The target is a putative pre-16S rRNA nuclease from Acidihalobacter: MTAGGTVMGFDYGTRRTGVAVGQRITGTARPLTTLGMPGGQPDWPAIDRLVRDWAPTDVVVGRPTRMDGSVTPLTAVAEGFAVTLGKRYALPVSLIDERLSSREAETELRRQRGNGTRGPIRKDDIDQEAAAVLVRDWLTRTTHANTSNHSENP

The starting design is a 70-residue minibinder: QNGGPLKFDYRKTSEKEANQSETSISIRVFKLLAKEFKDYFDRGSDDEEELEELIQLLIELISLIILFKQ

Modelled complex:
């Protein structure tokens, strides 16, 4: 099995969920969409459709802690969301620290606006780009985990 | 680091391990939410947005419990 395949990332929040996709072969990720929270719950029909259409091989979910790393109720709910995704679709799910992902997403969107490549930044844009940051981070870590064995003499 | 999920792969997880993980998560959400509600009321807060967020998280806890029992 090659390391190919699509990775789907979720920036889970109480009001919205940002979604991104990436490719393991290229190590790239892009924002895809933002989902609402109908009835206060994840939009499972929409997630079902996304998983069907993109056929991801791996899933990434952001783990939202306080900046000092301490857990909040949202942290634990996001962990439950990750468990549910893995159970529902029989896919491996990884949690990625998202303390910096929203800052990175906002910075990138501001750079795009400042150089004229986009109009005003919307909240949906930030959520989607934050999900893309999570996927890129996961792809980087997966690549480094495979190649970062520094036992230099085998 | 007890029970902190770094990676889940339910293709290979036993029913017992899955149930323990789901239970652990549900209890943890409940305990954290209970603390947040207590702190909110203890300091006499009237921040409506904060209260709405806590209520939303409680709704999500209930949704998780329902999904885990399926």
């Amino acid at each position: 099995m090659t390391a190919g395949g699509t990775v789907m990332g979720f920036d889970y929040g109480t009001r919205r969920t940002g979604v991104a996709v990436g490719q393991r072969i290229t190590g790239t990720a892009r924002p895809l969409t933002t989902l609402g929270m109908p009835g206060g719950q994840p939009d499972w029909p929409a997630i079902d459709r996304l998983v069907r259409d993109w056929a991801p091989t791996d899933v990434v979910v952001g783990r939202p802690t306080r900046m000092d790393g301490s857990v909040t109720p949202l942290t634990a709910v996001a962990e439950g969301f990750a468990v549910t995704l893995g159970k529902r679709y029989a896919l491996p799910v990884s949690l990625i620290d998202e303390r910096l992902s929203s800052r990175e997403a906002e910075t990138e969107l501001r750079r795009q606006r400042g150089n004229g490549t986009r109009g005003p930044i919307r909240k949906d844009d930030i959520d989607q780009e934050a999900a893309a940051v999570l996927v890129r981070d996961w792809l980087t870590r997966t690549t480094h985990a495979n190649t970062s064995n520094h036992s230099e003499n085998p | 680091q007890n029970g902190g999920p770094l990676k889940f792969d339910y293709r290979k997880t036993s029913e017992k391990e899955a149930n323990q993980s789901e239970t652990s998560i549900s209890i943890r959400v409940f305990k954290l939410l209970a603390k947040e509600f207590k702190d909110y009321f203890d300091r006499g807060s009237d921040d409506e947005e904060e209260l709405e967020e806590l209520i939303q998280l409680l709704i999500e806890l209930i949704s998780l419990i329902i999904l885990f029992k399926q």

The site centres on a target helix running from Pro73 to Arg88. The binder's first helix lies along it, while the second also reaches target Tyr12, Thr14, Gln41 and Trp44. A binder strand carrying Leu6 and Phe8 pairs with the target backbone at Leu95 and Val93. All structures and binding effects described here are inferred by computation, not observed experimentally.

## Mutant 1

E22F/E60H outperforms the starting design in silico and becomes the current lead. In the binder's first helix, Phe22 trades a salt bridge with target Lys87 for packing against Gly80 and Val83, where glycine leaves room for a ring. In the second helix, His60 keeps the glutamate's hydrogen bond to target Tyr12, adds packing with Tyr12 and Met37, and bonds to the backbone of Thr14 and Gly40. Binder Leu64 also gains contact with target Phe81 and Thr84. Either swap, or both, could account for the gain.

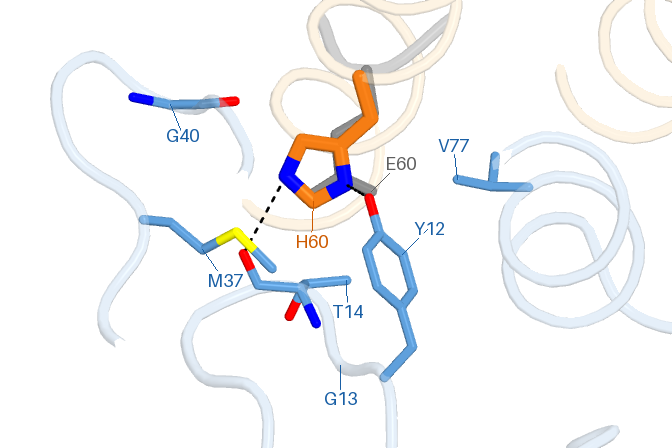
E60H beside target Tyr12, Thr14, Met37 and Gly40, with the old side chain gray, the new one orange and target residues blue. Throughout, dashed lines are the polar contacts of just the one model drawn; the discussion ignores those that don't recur across predictions.

## Mutant 2

With Y10Q/F68L, predicted affinity is far lower, and the current lead stays. Binder Tyr10, in a loop, rests against target Gly86 and Lys87. Phe68, late in the binder's second helix, contacts target Val83 and Lys87 and makes a backbone hydrogen bond with the latter. The mutant cannot be placed reliably on the target. Losing aromatic surface around Lys87 is a plausible cause, but the two swaps cannot be separated.

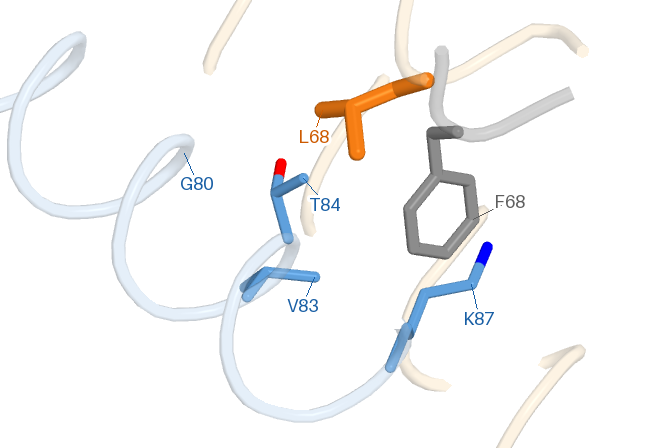
F68L with target Gly80, Val83, Thr84 and Lys87.

## Mutant 3

S63N underperforms in silico and is dropped. Ser63, in the binder's second helix, lies against target Gln41. Asparagine keeps that contact and adds hydrogen bonds to the target backbone at Gly39 and Gly40, so the contacts do not explain the decline.

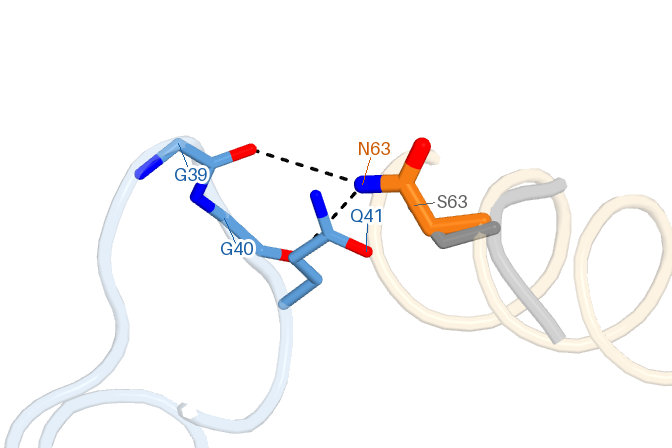
S63N with target Gly39, Gly40 and Gln41.

## Mutant 4

Predicted affinity is higher with K69F, which joins the current lead. Lys69, at the end of the binder's second helix, only grazes target Lys87, and phenylalanine makes no consistent target contact. Removing a positive charge near Lys87 may help, or the effect may lie within the binder itself.

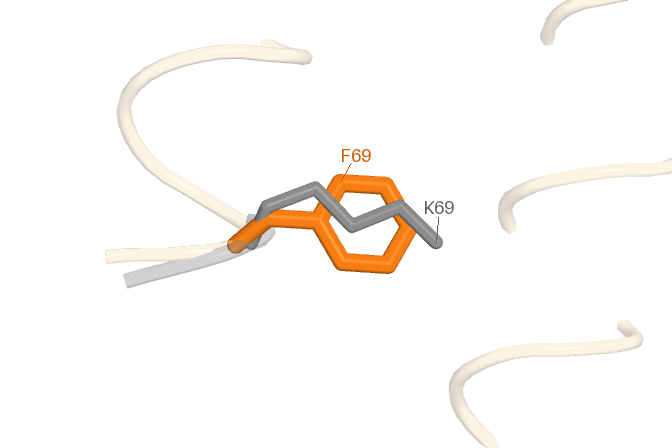
K69F, with no target residue near enough to draw.

## Mutant 5

The modelled interface deteriorates sharply with F22N/F68L, and neither swap is kept. The pair removes the binder rings that cover target Gly80 and Val83 (Phe22) and Lys87 (Phe68), and no dependable binding arrangement emerges. F68L is shared with Mutant 2, which casts suspicion on it, although placing a polar asparagine over a nonpolar patch could also be costly.

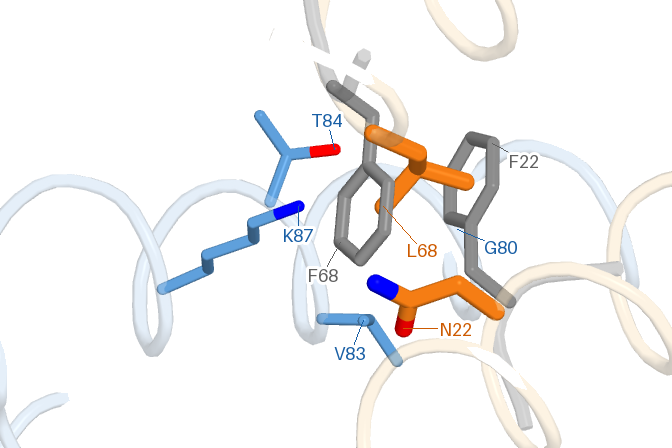
F22N/F68L with target Gly80, Val83, Thr84 and Lys87.

## Mutant 6

E36S gives much lower predicted affinity and is discarded. Glu36, in the binder's first helix, forms a salt bridge with target Arg66 and leans on Pro73. The short, neutral serine loses the bridge and only brushes Pro73. A salt bridge from binder Glu52 to target Arg15 also disappears. This single swap suggests that charge pairing matters greatly here.

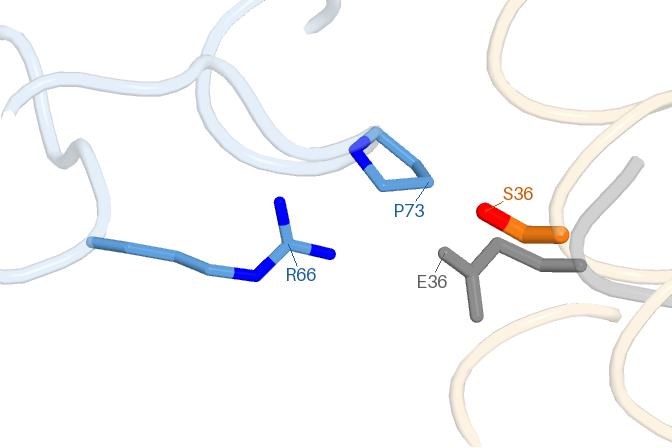
E36S with target Arg66 and Pro73.

## Mutant 7

Y10F/E49D underperforms the current lead in silico and is not retained. Binder Phe10 keeps the tyrosine's contacts with target Val83 and Gly86 and adds Lys87. In the second helix, the shorter Asp49 loses a marginal contact with target Arg15. Binder Pro5 also loses target Ile96, and binder Ser63 its hydrogen bond to target Gln41. The cost could come from the missing hydroxyl, the shortened acid or both.

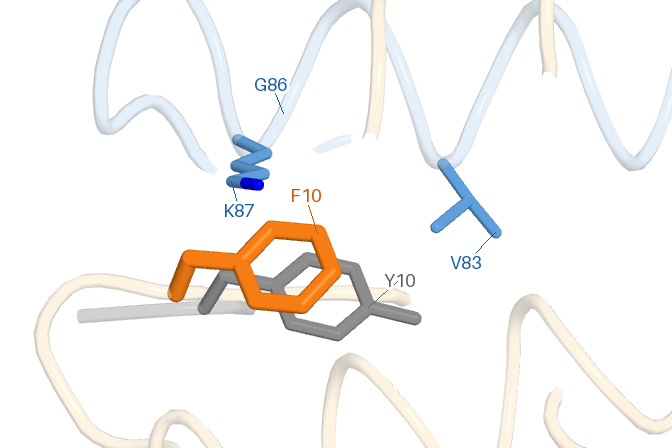
Y10F with target Val83, Gly86 and Lys87.

## Mutant 8

For Q56F/F68S, predicted affinity is far lower, leaving the current lead in place. Gln56, in the binder's second helix, lightly touches target Thr14 and Gly40, while binder Phe68 engages target Lys87. The mutant's position on the target is too uncertain to assign contacts. Another steep loss accompanies removal of Phe68, though a bulky ring at 56 may contribute.

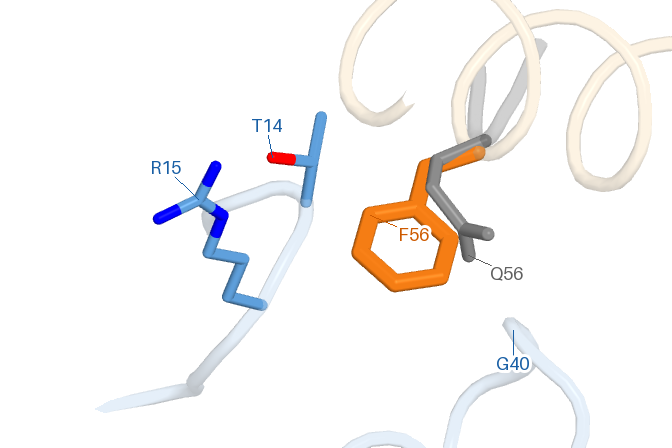
Q56F with target Thr14, Arg15 and Gly40.

## Mutant 9

I59M leaves predicted affinity about the same and is not adopted. Ile59, in the binder's second helix, sits against target Gly40, which the more flexible methionine scarcely reaches. Binder Pro5, Phe8 and Arg11 lose packing with target Ile96, Leu95 and Ala90, respectively, apparently at little cost.

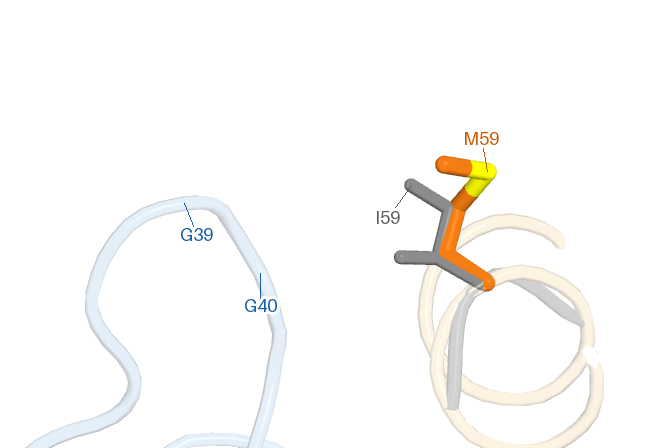
I59M with target Gly39 and Gly40.

## Mutant 10

With H60N, the modelled interface deteriorates, so the binder keeps His60. Asparagine preserves the hydrogen bond to target Tyr12 but loses the packing against Tyr12, Thr14 and Met37 and the bond to the Thr14 backbone. Binder Ser63 also loses its hydrogen bond to target Gln41. Glutamate, histidine and asparagine all bond to Tyr12, so histidine's advantage probably lies in the additional contacts of its ring.

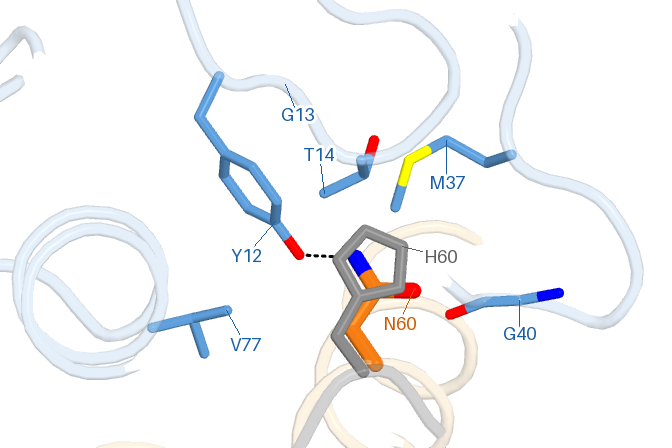
H60N with target Tyr12, Thr14, Met37 and Gly40.

## Mutant 11

L57I outperforms the current lead in silico and is carried forward. At this position in the binder's second helix, both side chains nestle among target Thr14, Pro73, Leu74 and Val77. Elsewhere, binder His60 gains a hydrogen bond to the target Gly40 backbone, and binder Ile25 loses target Val83. Isoleucine branches nearer the backbone and may fit this largely nonpolar patch better, but the unchanged partners leave the reason open.

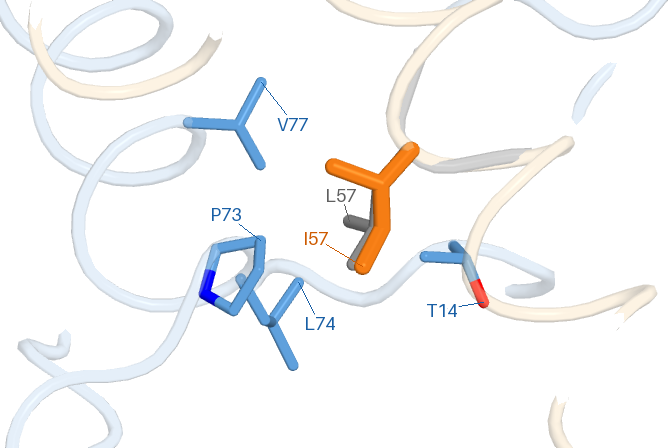
L57I with target Thr14, Pro73, Leu74 and Val77.

## Mutant 12

The modelled interface improves with S21I, which enters the current lead. Ser21, in the binder's first helix, has no stable target contact, whereas isoleucine just reaches target Val83. Binder Phe8 gains contact with target Gly86 and loses Leu95. Extra nonpolar surface beside binder Phe22 may help, though so light a contact is an incomplete explanation.

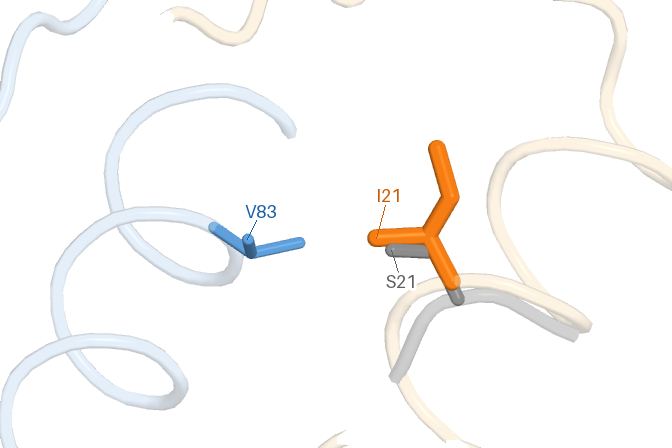
S21I with target Val83.

## Mutant 13

L67A performs on a par with the current lead in silico and is not kept. Leu67, in the binder's second helix, contacts target Trp44 and Thr84. Alanine still meets Trp44, while binder Phe68 takes up the Thr84 contact, perhaps compensating for the smaller side chain.

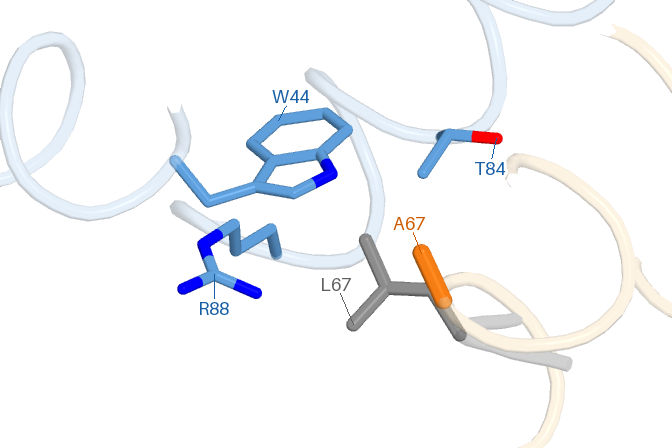
L67A with target Trp44, Thr84 and Arg88.

## Mutant 14

Predicted affinity is essentially unchanged by V29G/Q56L, and the current lead stands. In the binder's first helix, Val29 covers target Ala76 and Val77, whereas glycine only skims Ala76. Binder Leu56 keeps the glutamine's contact with target Thr14 and adds Arg15. Nearby, binder Ile57 loses target Leu74 and Val77, while binder Ile25, Leu32 and His60 gain packing. The swaps may offset each other, or each may matter little.

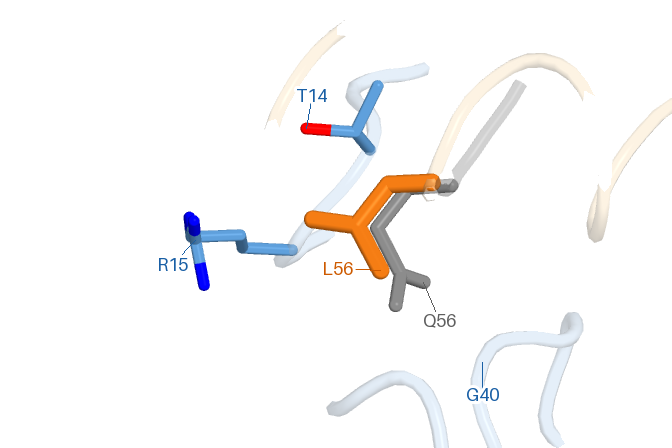
Q56L with target Thr14, Arg15 and Gly40.

## Mutant 15

P5Q/R11M roughly matches the current lead in silico and is set aside. Both positions are in binder loops. Gln5 rests on target Ile96, where proline only grazed Leu95, and Met11 keeps the arginine's contact with target Ala90 but loses Pro92. This edge of the interface appears tolerant of the pair.

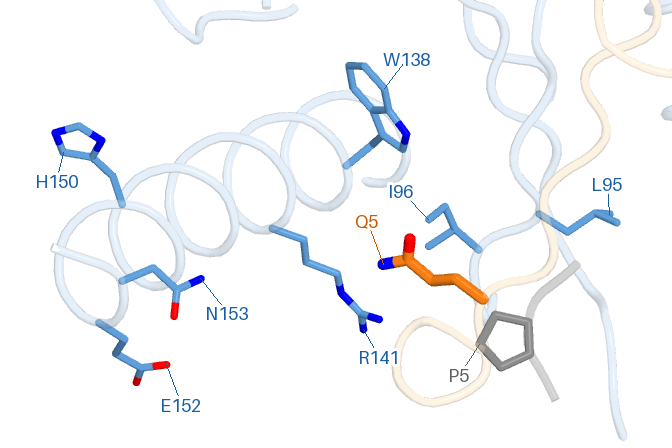
P5Q with target residues including Leu95, Ile96 and Trp138.

## Mutant 16

S63N, now made in a lead that also carries K69F/L57I/S21I, leaves predicted affinity about level and is not adopted. Binder Asn63 again touches target Gln41 and bonds to the Gly39 and Gly40 backbone. Binder His60 exchanges its hydrogen bond to target Gly40 for packing and stops packing against Tyr12. The contrast with Mutant 3 suggests some dependence on context, but in neither background do the added hydrogen bonds bring a gain.

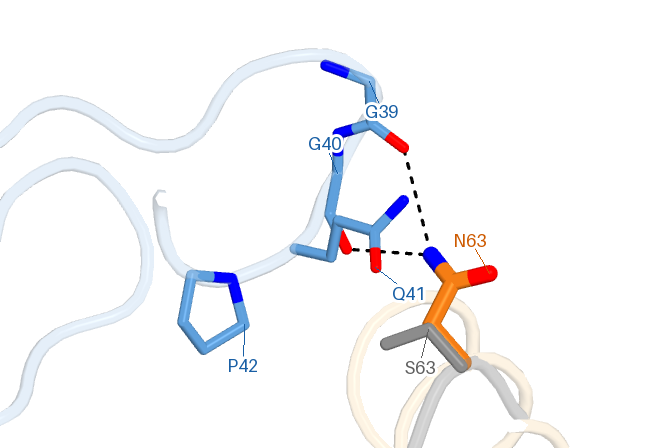
S63N with target Gly39, Gly40, Gln41 and Pro42.

## The resulting design

The best design is Mutant 12, carrying S21I/E22F/L57I/E60H/K69F, with far higher predicted affinity than the start: QNGGPLKFDYRKTSEKEANQIFTSISIRVFKLLAKEFKDYFDRGSDDEEELEELIQILIHLISLIILFFQ

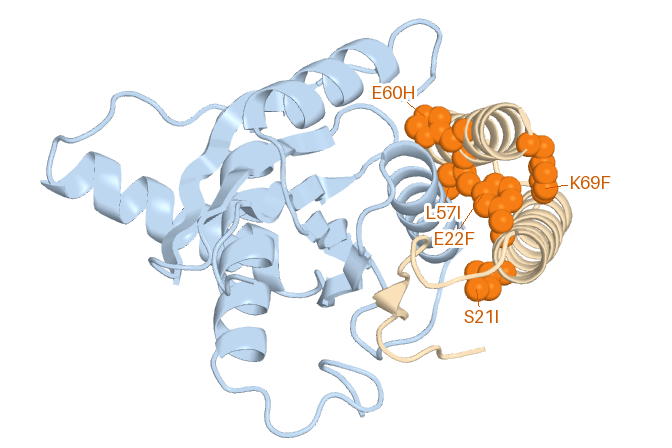
The whole final complex, with the target pale blue, the binder pale orange and side chains that differ from the start as orange spheres.

The predictions favor a binder that covers the target helix with nonpolar side chains: isoleucine at 57 against target Pro73, Leu74 and Val77, and probably aromatic rings at 22 and 68 over target Gly80, Val83 and Lys87. Neither ring is tested alone. Binder Leu64 and the strand pairing through Leu6 and Phe8 extend this surface but are never varied. Binder Ile21 and Phe69 are also favored, despite little or no direct contact.

At the polar edges, the predictions favor glutamate at binder position 36 to pair with target Arg66, and histidine at 60 to both pack and hydrogen-bond around target Tyr12 and Thr14. Binder positions 59 and 67 tolerate the swaps tried, as do 5 with 11 and 29 with 56. The predictions argue against trading Glu36 for a short neutral residue, shrinking His60 to asparagine or, on the evidence of paired swaps, removing the Phe68 ring or introducing Y10F/E49D. They give no reward for extra hydrogen bonds from asparagine at 63.